Client: The problem is to cover a patch of greasy side chains while accommodating the acids and bases scattered among them. The patch lies mostly on the strands of an ester cyclase from Dictyobacter, and the binder is a helical minibinder of 72 residues.

The target sequence is: MATREDNMVALQRFDIAVNSGNYAAFNDVVAPNAIDHNPVPGQVSGPDGYRYFFTELHSAFPDAKISVDYTVADDDNIAMAYTLTGTHQGPFMGFAPTGKHVKIHGVEICKFADGKLVERWGSSDQLGLLEQLGLYPAH

The starting binder is: SPSPEEDANRRRNYRQARRYLRLGQLLLRRVEEAMDPNGSEEERREYRAMKRAAEGYIRMLRDFMEELERQA

The two are predicted to dock like this:
Amino acid sequence: MATREDNMVALQRFDIAVNSGNYAAFNDVVAPNAIDHNPVPGQVSGPDGYRYFFTELHSAFPDAKISVDYTVADDDNIAMAYTLTGTHQGPFMGFAPTGKHVKIHGVEICKFADGKLVERWGSSDQLGLLEQLGLYPAH
Amino acid sequence: SPSPEEDANRRRNYRQARRYLRLGQLLLRRVEEAMDPNGSEEERREYRAMKRAAEGYIRMLRDFMEELERQA
């Protein structure tokens, strides 16, 4: 069975779409009704949800890069630890750009069916991001 | 009381969440195995941040599974 390999290829295509800004390609690798359990405000389901999210991310951080540090998988699911870097050069969550560079770490797990993403759980370090931007007091 | 469809969805979600939890635990182990005690202070801090992210994800999944159990 090549299902796991097909899912890894879909994930690679997703990452290429993110890093190149070719968000229309999400239609090829994300199911129309894909569910994200940890959406940002305004994120709809499916590929348009990821187009919205990464459009917003790239607008705020034009040099944003997401790299995958570690991967584990079973037949249907891929879990990843990733690193996001970028420089805050556009409005973000209602805040004016700060010019600060950020480096945050996160984890996500993605379920695939028929070579397309159908479900995601993720933990993004949003508090750490705001702290690095100087927009949230440290505890 | 939950309908038969709601109960079926709850059980399906619980089974899938267990798979996600297992994968998160494997990911945490992979991060822990990759830590280099002789690495730079920045490298060690970065691995600790990844470890905390994986632990937070695991806690989130456990909390979700506990909520599904309460709905049974």

Consultant: Every structure and binding outcome here is computed rather than measured. The binder lays two helices against the site. Each trial makes one replacement in the binder and is compared with the incumbent, the best design up to that point.

Client: Is the variant with aspartate in place of Glu46 predicted to bind more strongly?

Consultant: Yes, it appears to, and it becomes the incumbent. On helix 2, either acid forms a salt bridge with target Lys103 and rests against target His105. The contacts do not explain the gain, though a shorter side chain may give up less freedom on binding.

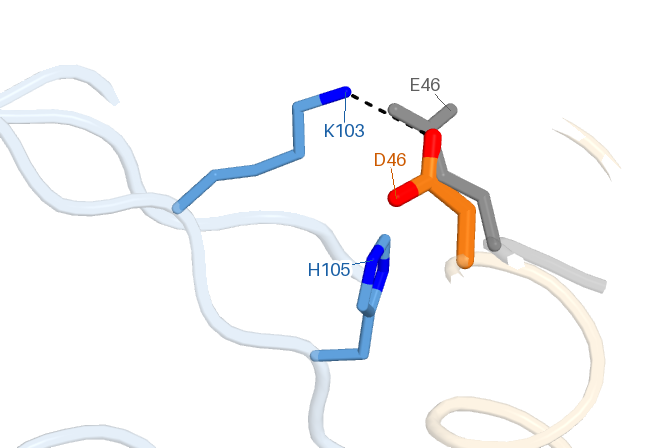
Aspartate in place of Glu46, with the old side chain gray, the new one orange, and target Lys103 and His105 blue. Only one of the repeated predictions is pictured each time, with dashes for its possible hydrogen bonds; the text counts only contacts that most of the models share.

Client: Would glutamine in place of Ala53 compromise the binder's hold?

Consultant: Yes, severely, by prediction. This helix 2 alanine sits against target Gly106, and its backbone hydrogen-bonds to target Ser123. Glutamine reaches farther, hydrogen-bonding to Ser123 and the backbone of target Asp125, but binder Leu27 loses touch with target Val72. The extra bulk may shift the binder's seating.

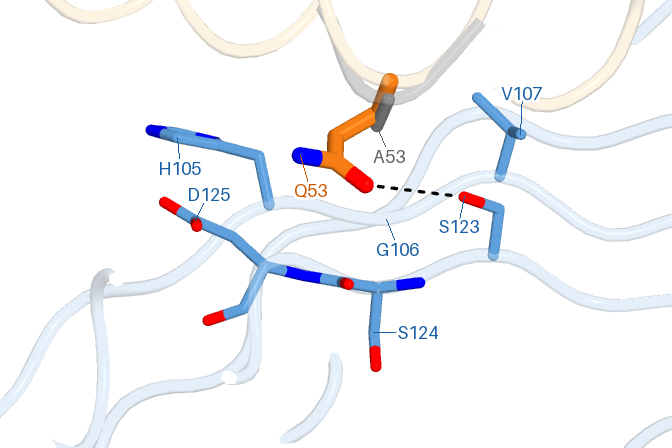
Glutamine in place of Ala53, near target Gly106, Ser123 and Asp125.

Client: Judge phenylalanine in place of Tyr20: does binding drop?

Consultant: Yes, predicted binding drops sharply. From helix 1, both rings lie against target Ile109, Lys111, Glu119 and Trp121. Phenylalanine also touches target Asn77 but lacks the hydroxyl that hydrogen-bonds to Glu119. That bond probably matters, since without it the acid has a nonpolar ring beside it and no partner there.

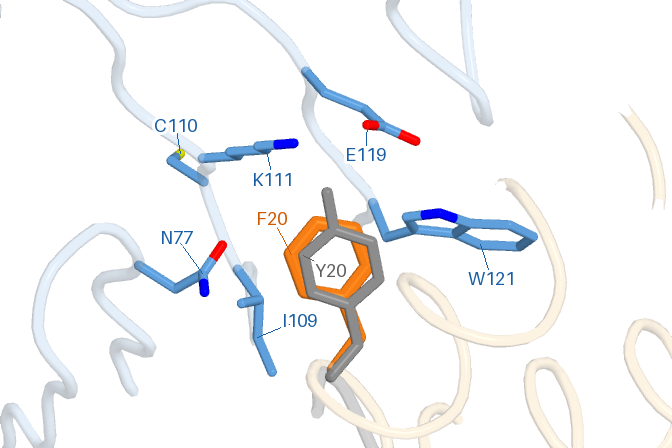
Phenylalanine in place of Tyr20, among target Ile109, Lys111, Glu119 and Trp121.

Client: How does arginine in place of Leu26 compare with the incumbent?

Consultant: It falls short in predicted affinity. The helix 1 leucine touches target Val72. Arginine keeps that contact and adds a hydrogen bond to the backbone of target Ala73, while binder Leu27 loses Val72. The new bond apparently does not repay the loss of a compact nonpolar side chain.

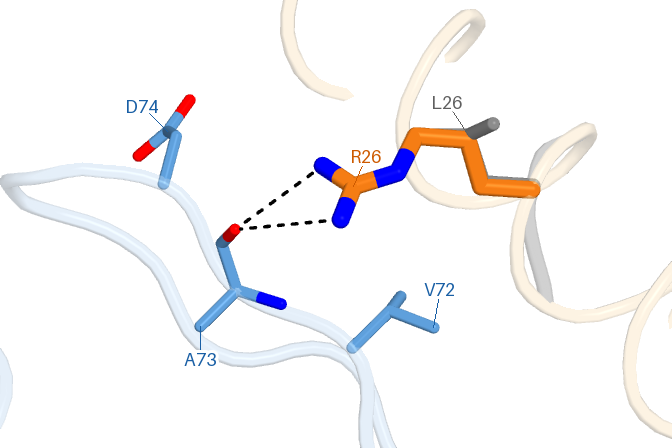
Arginine in place of Leu26, beside target Val72 and Ala73.

Client: How does phenylalanine in place of Glu42 fare?

Consultant: It fares far worse in the prediction. The glutamate, on helix 2, forms a salt bridge with target Lys103, which a neutral ring cannot do. That is a plausible cause, but the variant has no reliable bound structure to inspect.

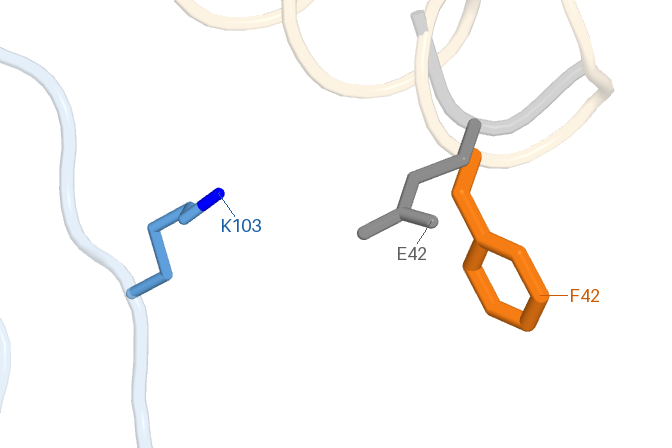
Phenylalanine in place of Glu42, with target Lys103.

Client: Is leucine in place of Ala49 predicted to strengthen binding?

Consultant: No, binding appears much weaker. The alanine's methyl group, on helix 2, meets target His105. With leucine the model cannot place the binder with confidence, so crowding against the histidine is only an inference.

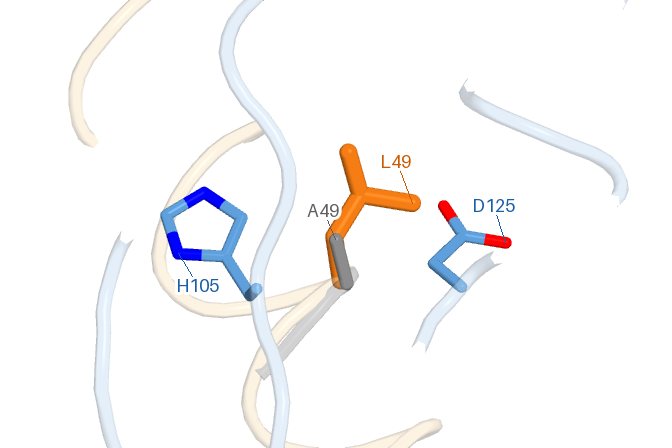
Leucine in place of Ala49, with target His105 and Asp125.

Client: Would arginine in place of Tyr20 loosen the hold?

Consultant: Yes, the expected hold is far poorer, and no trustworthy pose emerges. Arginine could in principle pair with target Glu119, but it gives up the ring against target Ile109 and Trp121 and brings positive charge near target Lys111. Taken with phenylalanine, this suggests that ring and hydroxyl are both useful.

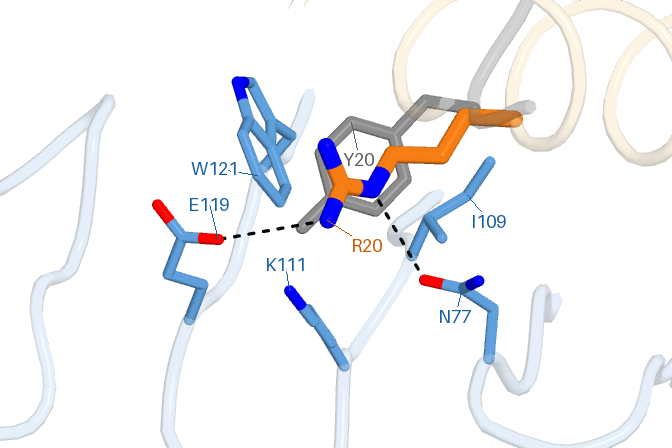
Arginine in place of Tyr20, with target Ile109, Lys111, Glu119 and Trp121.

Client: Does binding drop with tyrosine in place of Arg19?

Consultant: Yes, steeply, according to the model. From helix 1, the arginine forms salt bridges with Asp74 and Asp76 in a target loop. Tyrosine has no charge to offer those acids, which may account for the drop, although its own placement is uncertain.

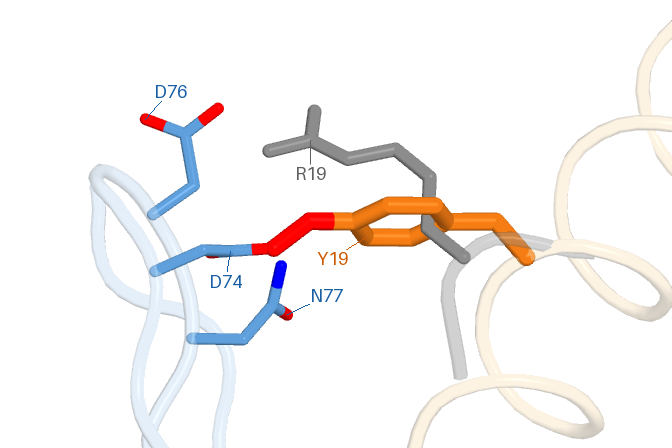
Tyrosine in place of Arg19, with target Asp74, Asp76 and Asn77.

Client: Where does tyrosine in place of Ala54 stand against the incumbent?

Consultant: Far below it in computed affinity. This helix 2 alanine only grazes target Val107, which can look like room to fill. The variant gives no dependable complex, however, and the space may be too small for an aromatic ring.

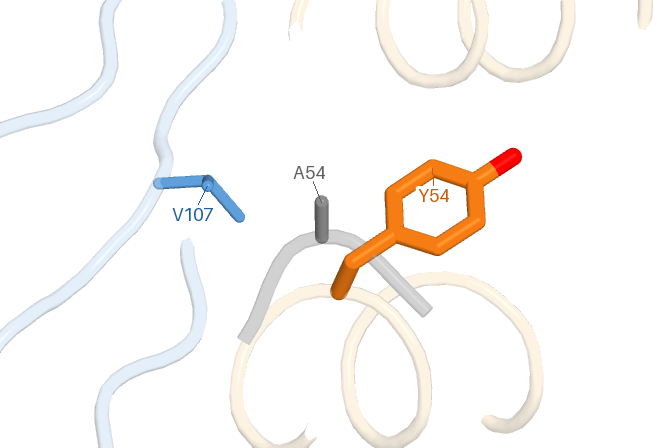
Tyrosine in place of Ala54, with target Val107.

Client: Briefly, how does histidine in place of Leu61 do?

Consultant: It is predicted to do much worse. The leucine, on helix 2, lies against target Trp121. A polar imidazole is probably a poorer cover for that broad ring, but the bound arrangement is too uncertain to confirm it.

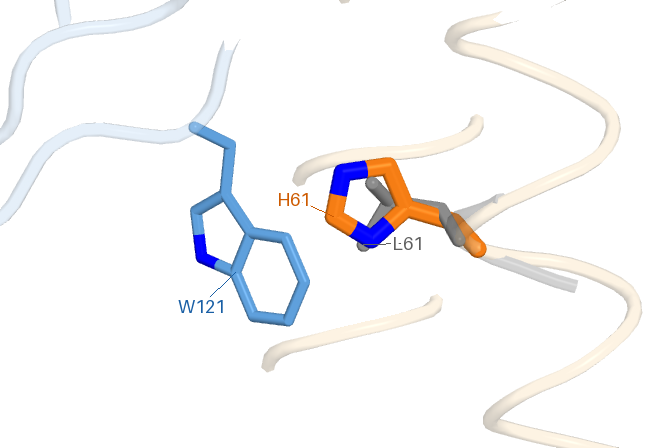
Histidine in place of Leu61, with target Trp121.

Client: Should glutamine in place of Met50 give stronger binding?

Consultant: Yes, the prediction is stronger, and this becomes the incumbent, keeping Asp46. On helix 2, methionine lies against target Asp69, Tyr70 and His105. Glutamine gives up Tyr70, keeps His105 and hydrogen-bonds to Asp69. An amide plausibly suits that acid better than a nonpolar chain does.

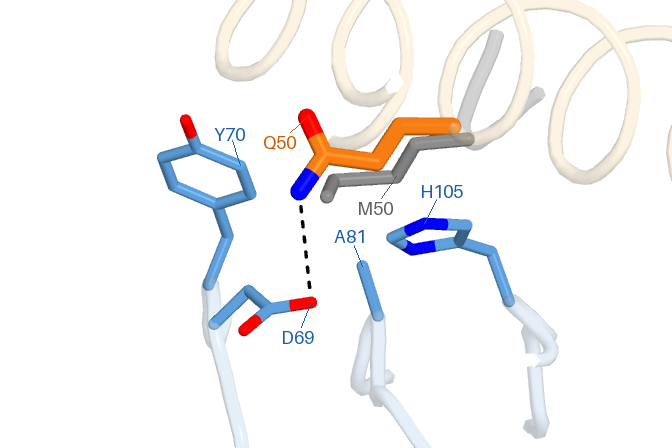
Glutamine in place of Met50, near target Asp69, Tyr70 and His105.

Client: On this new incumbent, would arginine in place of Leu26 compromise the hold?

Consultant: Yes, the modelled hold weakens again. Arginine still touches target Val72 and bonds to the backbone of target Ala73. This time no contact is lost elsewhere, so the earlier change at binder Leu27 cannot be the whole explanation. Leucine may simply be the better neighbor for a valine.

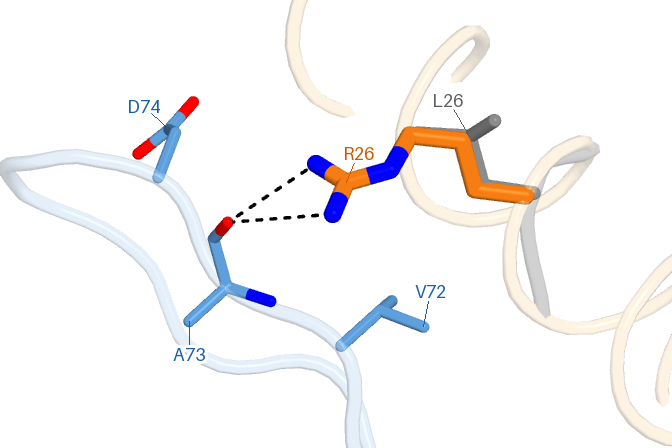
Arginine in place of Leu26, with target Val72, Ala73 and Asp74.

Client: Judge arginine in place of Ala49: does binding fall?

Consultant: Yes, computed binding falls a long way, with no credible pose. Arginine and leucine differ greatly in polarity, yet both do badly where alanine meets target His105. Their shared bulk is the likeliest reason.

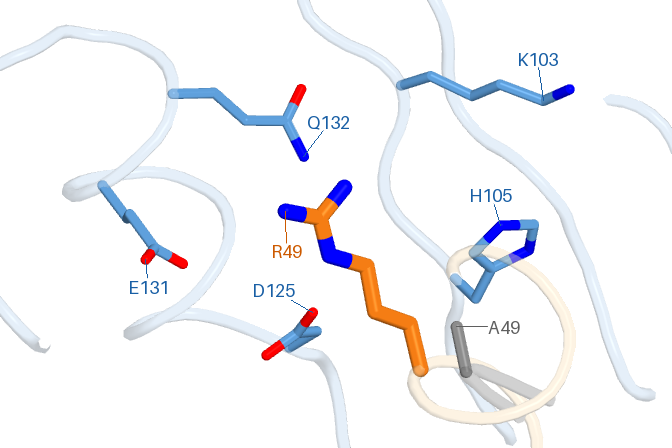
Arginine in place of Ala49, with target Lys103, His105 and Asp125.

Client: How does asparagine in place of Arg19 compare?

Consultant: Its predicted affinity falls far short. Short and neutral, asparagine only brushes target Asp74 and Asn77, and the salt bridges disappear. Binder Gln16 also loses its hydrogen bond to Asn77, and binder Leu23 leaves target Val72 and Ala73. The arginine may help seat this whole stretch of helix 1.

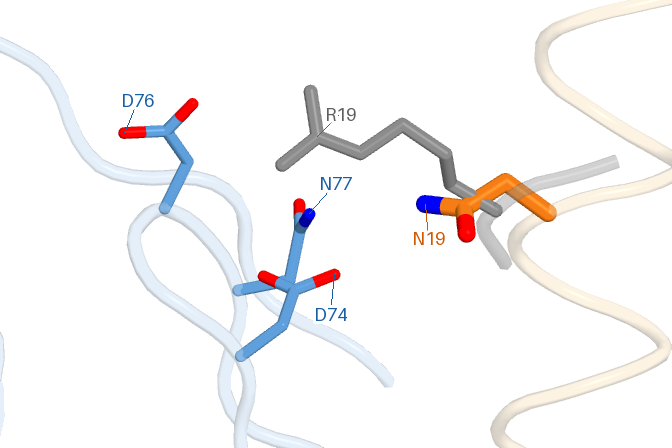
Asparagine in place of Arg19, near target Asp74, Asp76 and Asn77.

Client: How does tyrosine in place of Val31 fare?

Consultant: Far worse, the model suggests. The valine, on helix 1, rests on target Tyr70. A much larger ring may not fit there, though without a convincing complex that remains a guess.

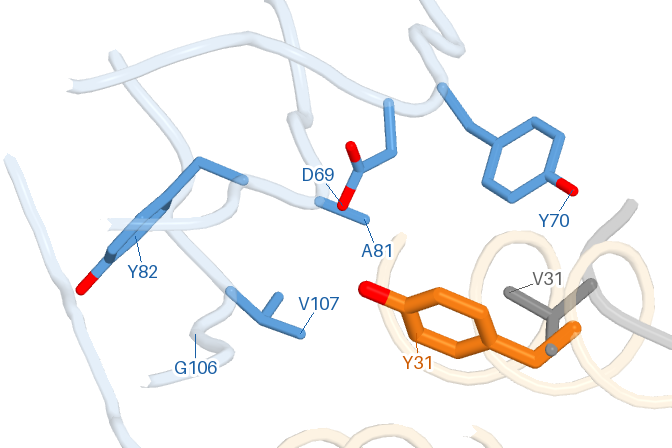
Tyrosine in place of Val31, with target Asp69, Tyr70 and Ala81.

Client: Is leucine in place of Gln50 predicted to bind more strongly?

Consultant: No, it appears to bind far more weakly. Leucine touches target Asp69, Ala81 and His105, and binder Tyr47 gains packing and a hydrogen bond with target Tyr70. But the hydrogen bond from position 50 to Asp69 is gone. Methionine also trails glutamine, so the polar partnership seems worth more than nonpolar contact here.

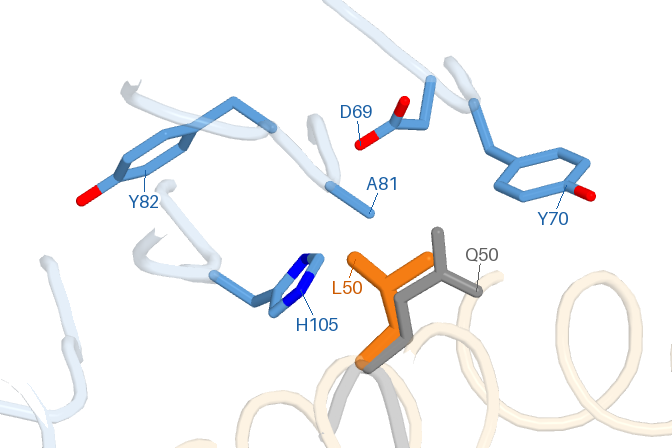
Leucine in place of Gln50, near target Asp69, Ala81 and His105.

Client: Would valine in place of Arg19 compromise the hold?

Consultant: Yes, the predicted hold weakens, though less than with tyrosine or asparagine. Valine scarcely reaches target Asp74 and Asn77, and binder Leu23 loses target Val72. All three replacements remove the positive charge, the probable common cause. Valine disturbs fewer neighboring contacts than asparagine, which may explain its milder result.

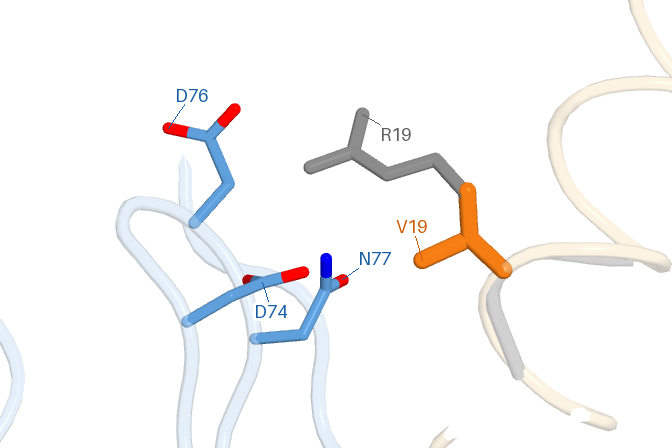
Valine in place of Arg19, near target Asp74, Asp76 and Asn77.

Client: Does binding drop with leucine in place of Tyr57?

Consultant: No, predicted binding climbs greatly, and this becomes the incumbent, keeping Asp46 and Gln50. From helix 2, leucine meets the same target residues as tyrosine: Val107, Ile109 and Trp121. In addition, binder Ala53 now touches Val107, and binder Met60 touches target Ser123. The smaller side chain may let the helix settle closer while still covering the nonpolar patch.

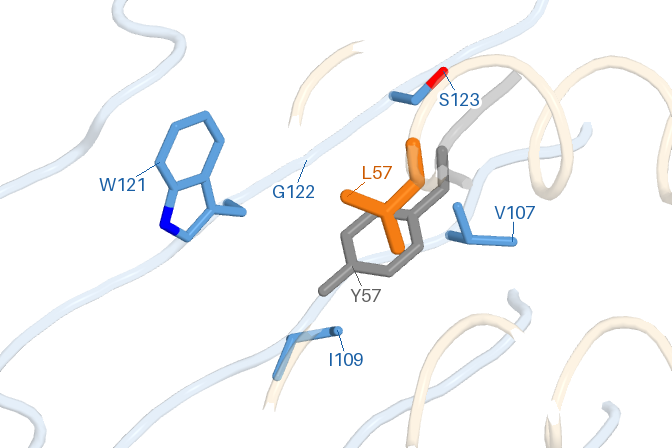
Leucine in place of Tyr57, against target Val107, Ile109 and Trp121.

Client: How does lysine in place of Leu57 compare with the incumbent?

Consultant: It falls far short in expected affinity. Lysine touches target Val107, Trp121 and Gly122 but leaves Ile109, as does binder Leu23. Binder Ala53 and Met60 both lose target Ser123. Binder Arg22 and Leu23 gain contact with target Asp74, the arginine through a salt bridge, but that apparently cannot offset placing a charge on a greasy patch.

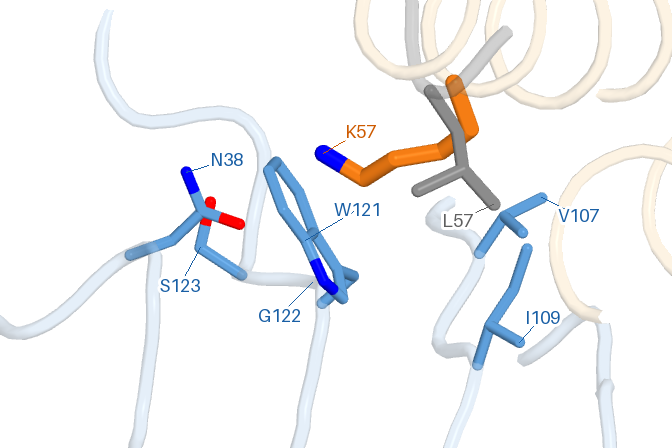
Lysine in place of Leu57, near target Val107, Ile109, Trp121 and Gly122.

Client: Which design is best overall?

Consultant: The one carrying Asp46, Gln50 and Leu57. It is predicted to bind far better than the start, and its interface is modelled with confidence.

Its sequence is: SPSPEEDANRRRNYRQARRYLRLGQLLLRRVEEAMDPNGSEEERRDYRAQKRAAEGLIRMLRDFMEELERQA

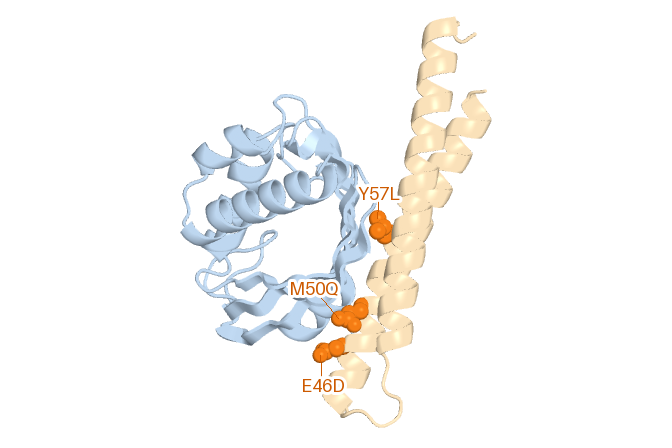
The whole final complex, with the target pale blue, the binder pale orange, and the side chains that differ from the start as orange spheres.

Client: What does this target want from a binder?

Consultant: The predictions favor a snug nonpolar center. Binder Leu57 covers target Val107, Ile109 and Trp121, with Leu61 also on the tryptophan, while Leu26 and Val31 meet target Val72 and Tyr70. Binder Leu23, Leu27, Met60 and Phe64 add packing, though no trial replaces them.

Around that center, they favor matched polar partners: arginine at binder position 19 for target Asp74 and Asp76, tyrosine at 20 for target Glu119, glutamine at 50 for target Asp69, and glutamate at 42 with aspartate at 46 for target Lys103.

They favor keeping alanine at binder positions 49, 53 and 54, and they argue against a bulky ring at 31 or 57, polar or charged side chains at 26, 57 or 61, and giving up those polar pairings. An extra hydrogen bond or salt bridge does not seem to compensate for a side chain that fits its surroundings poorly.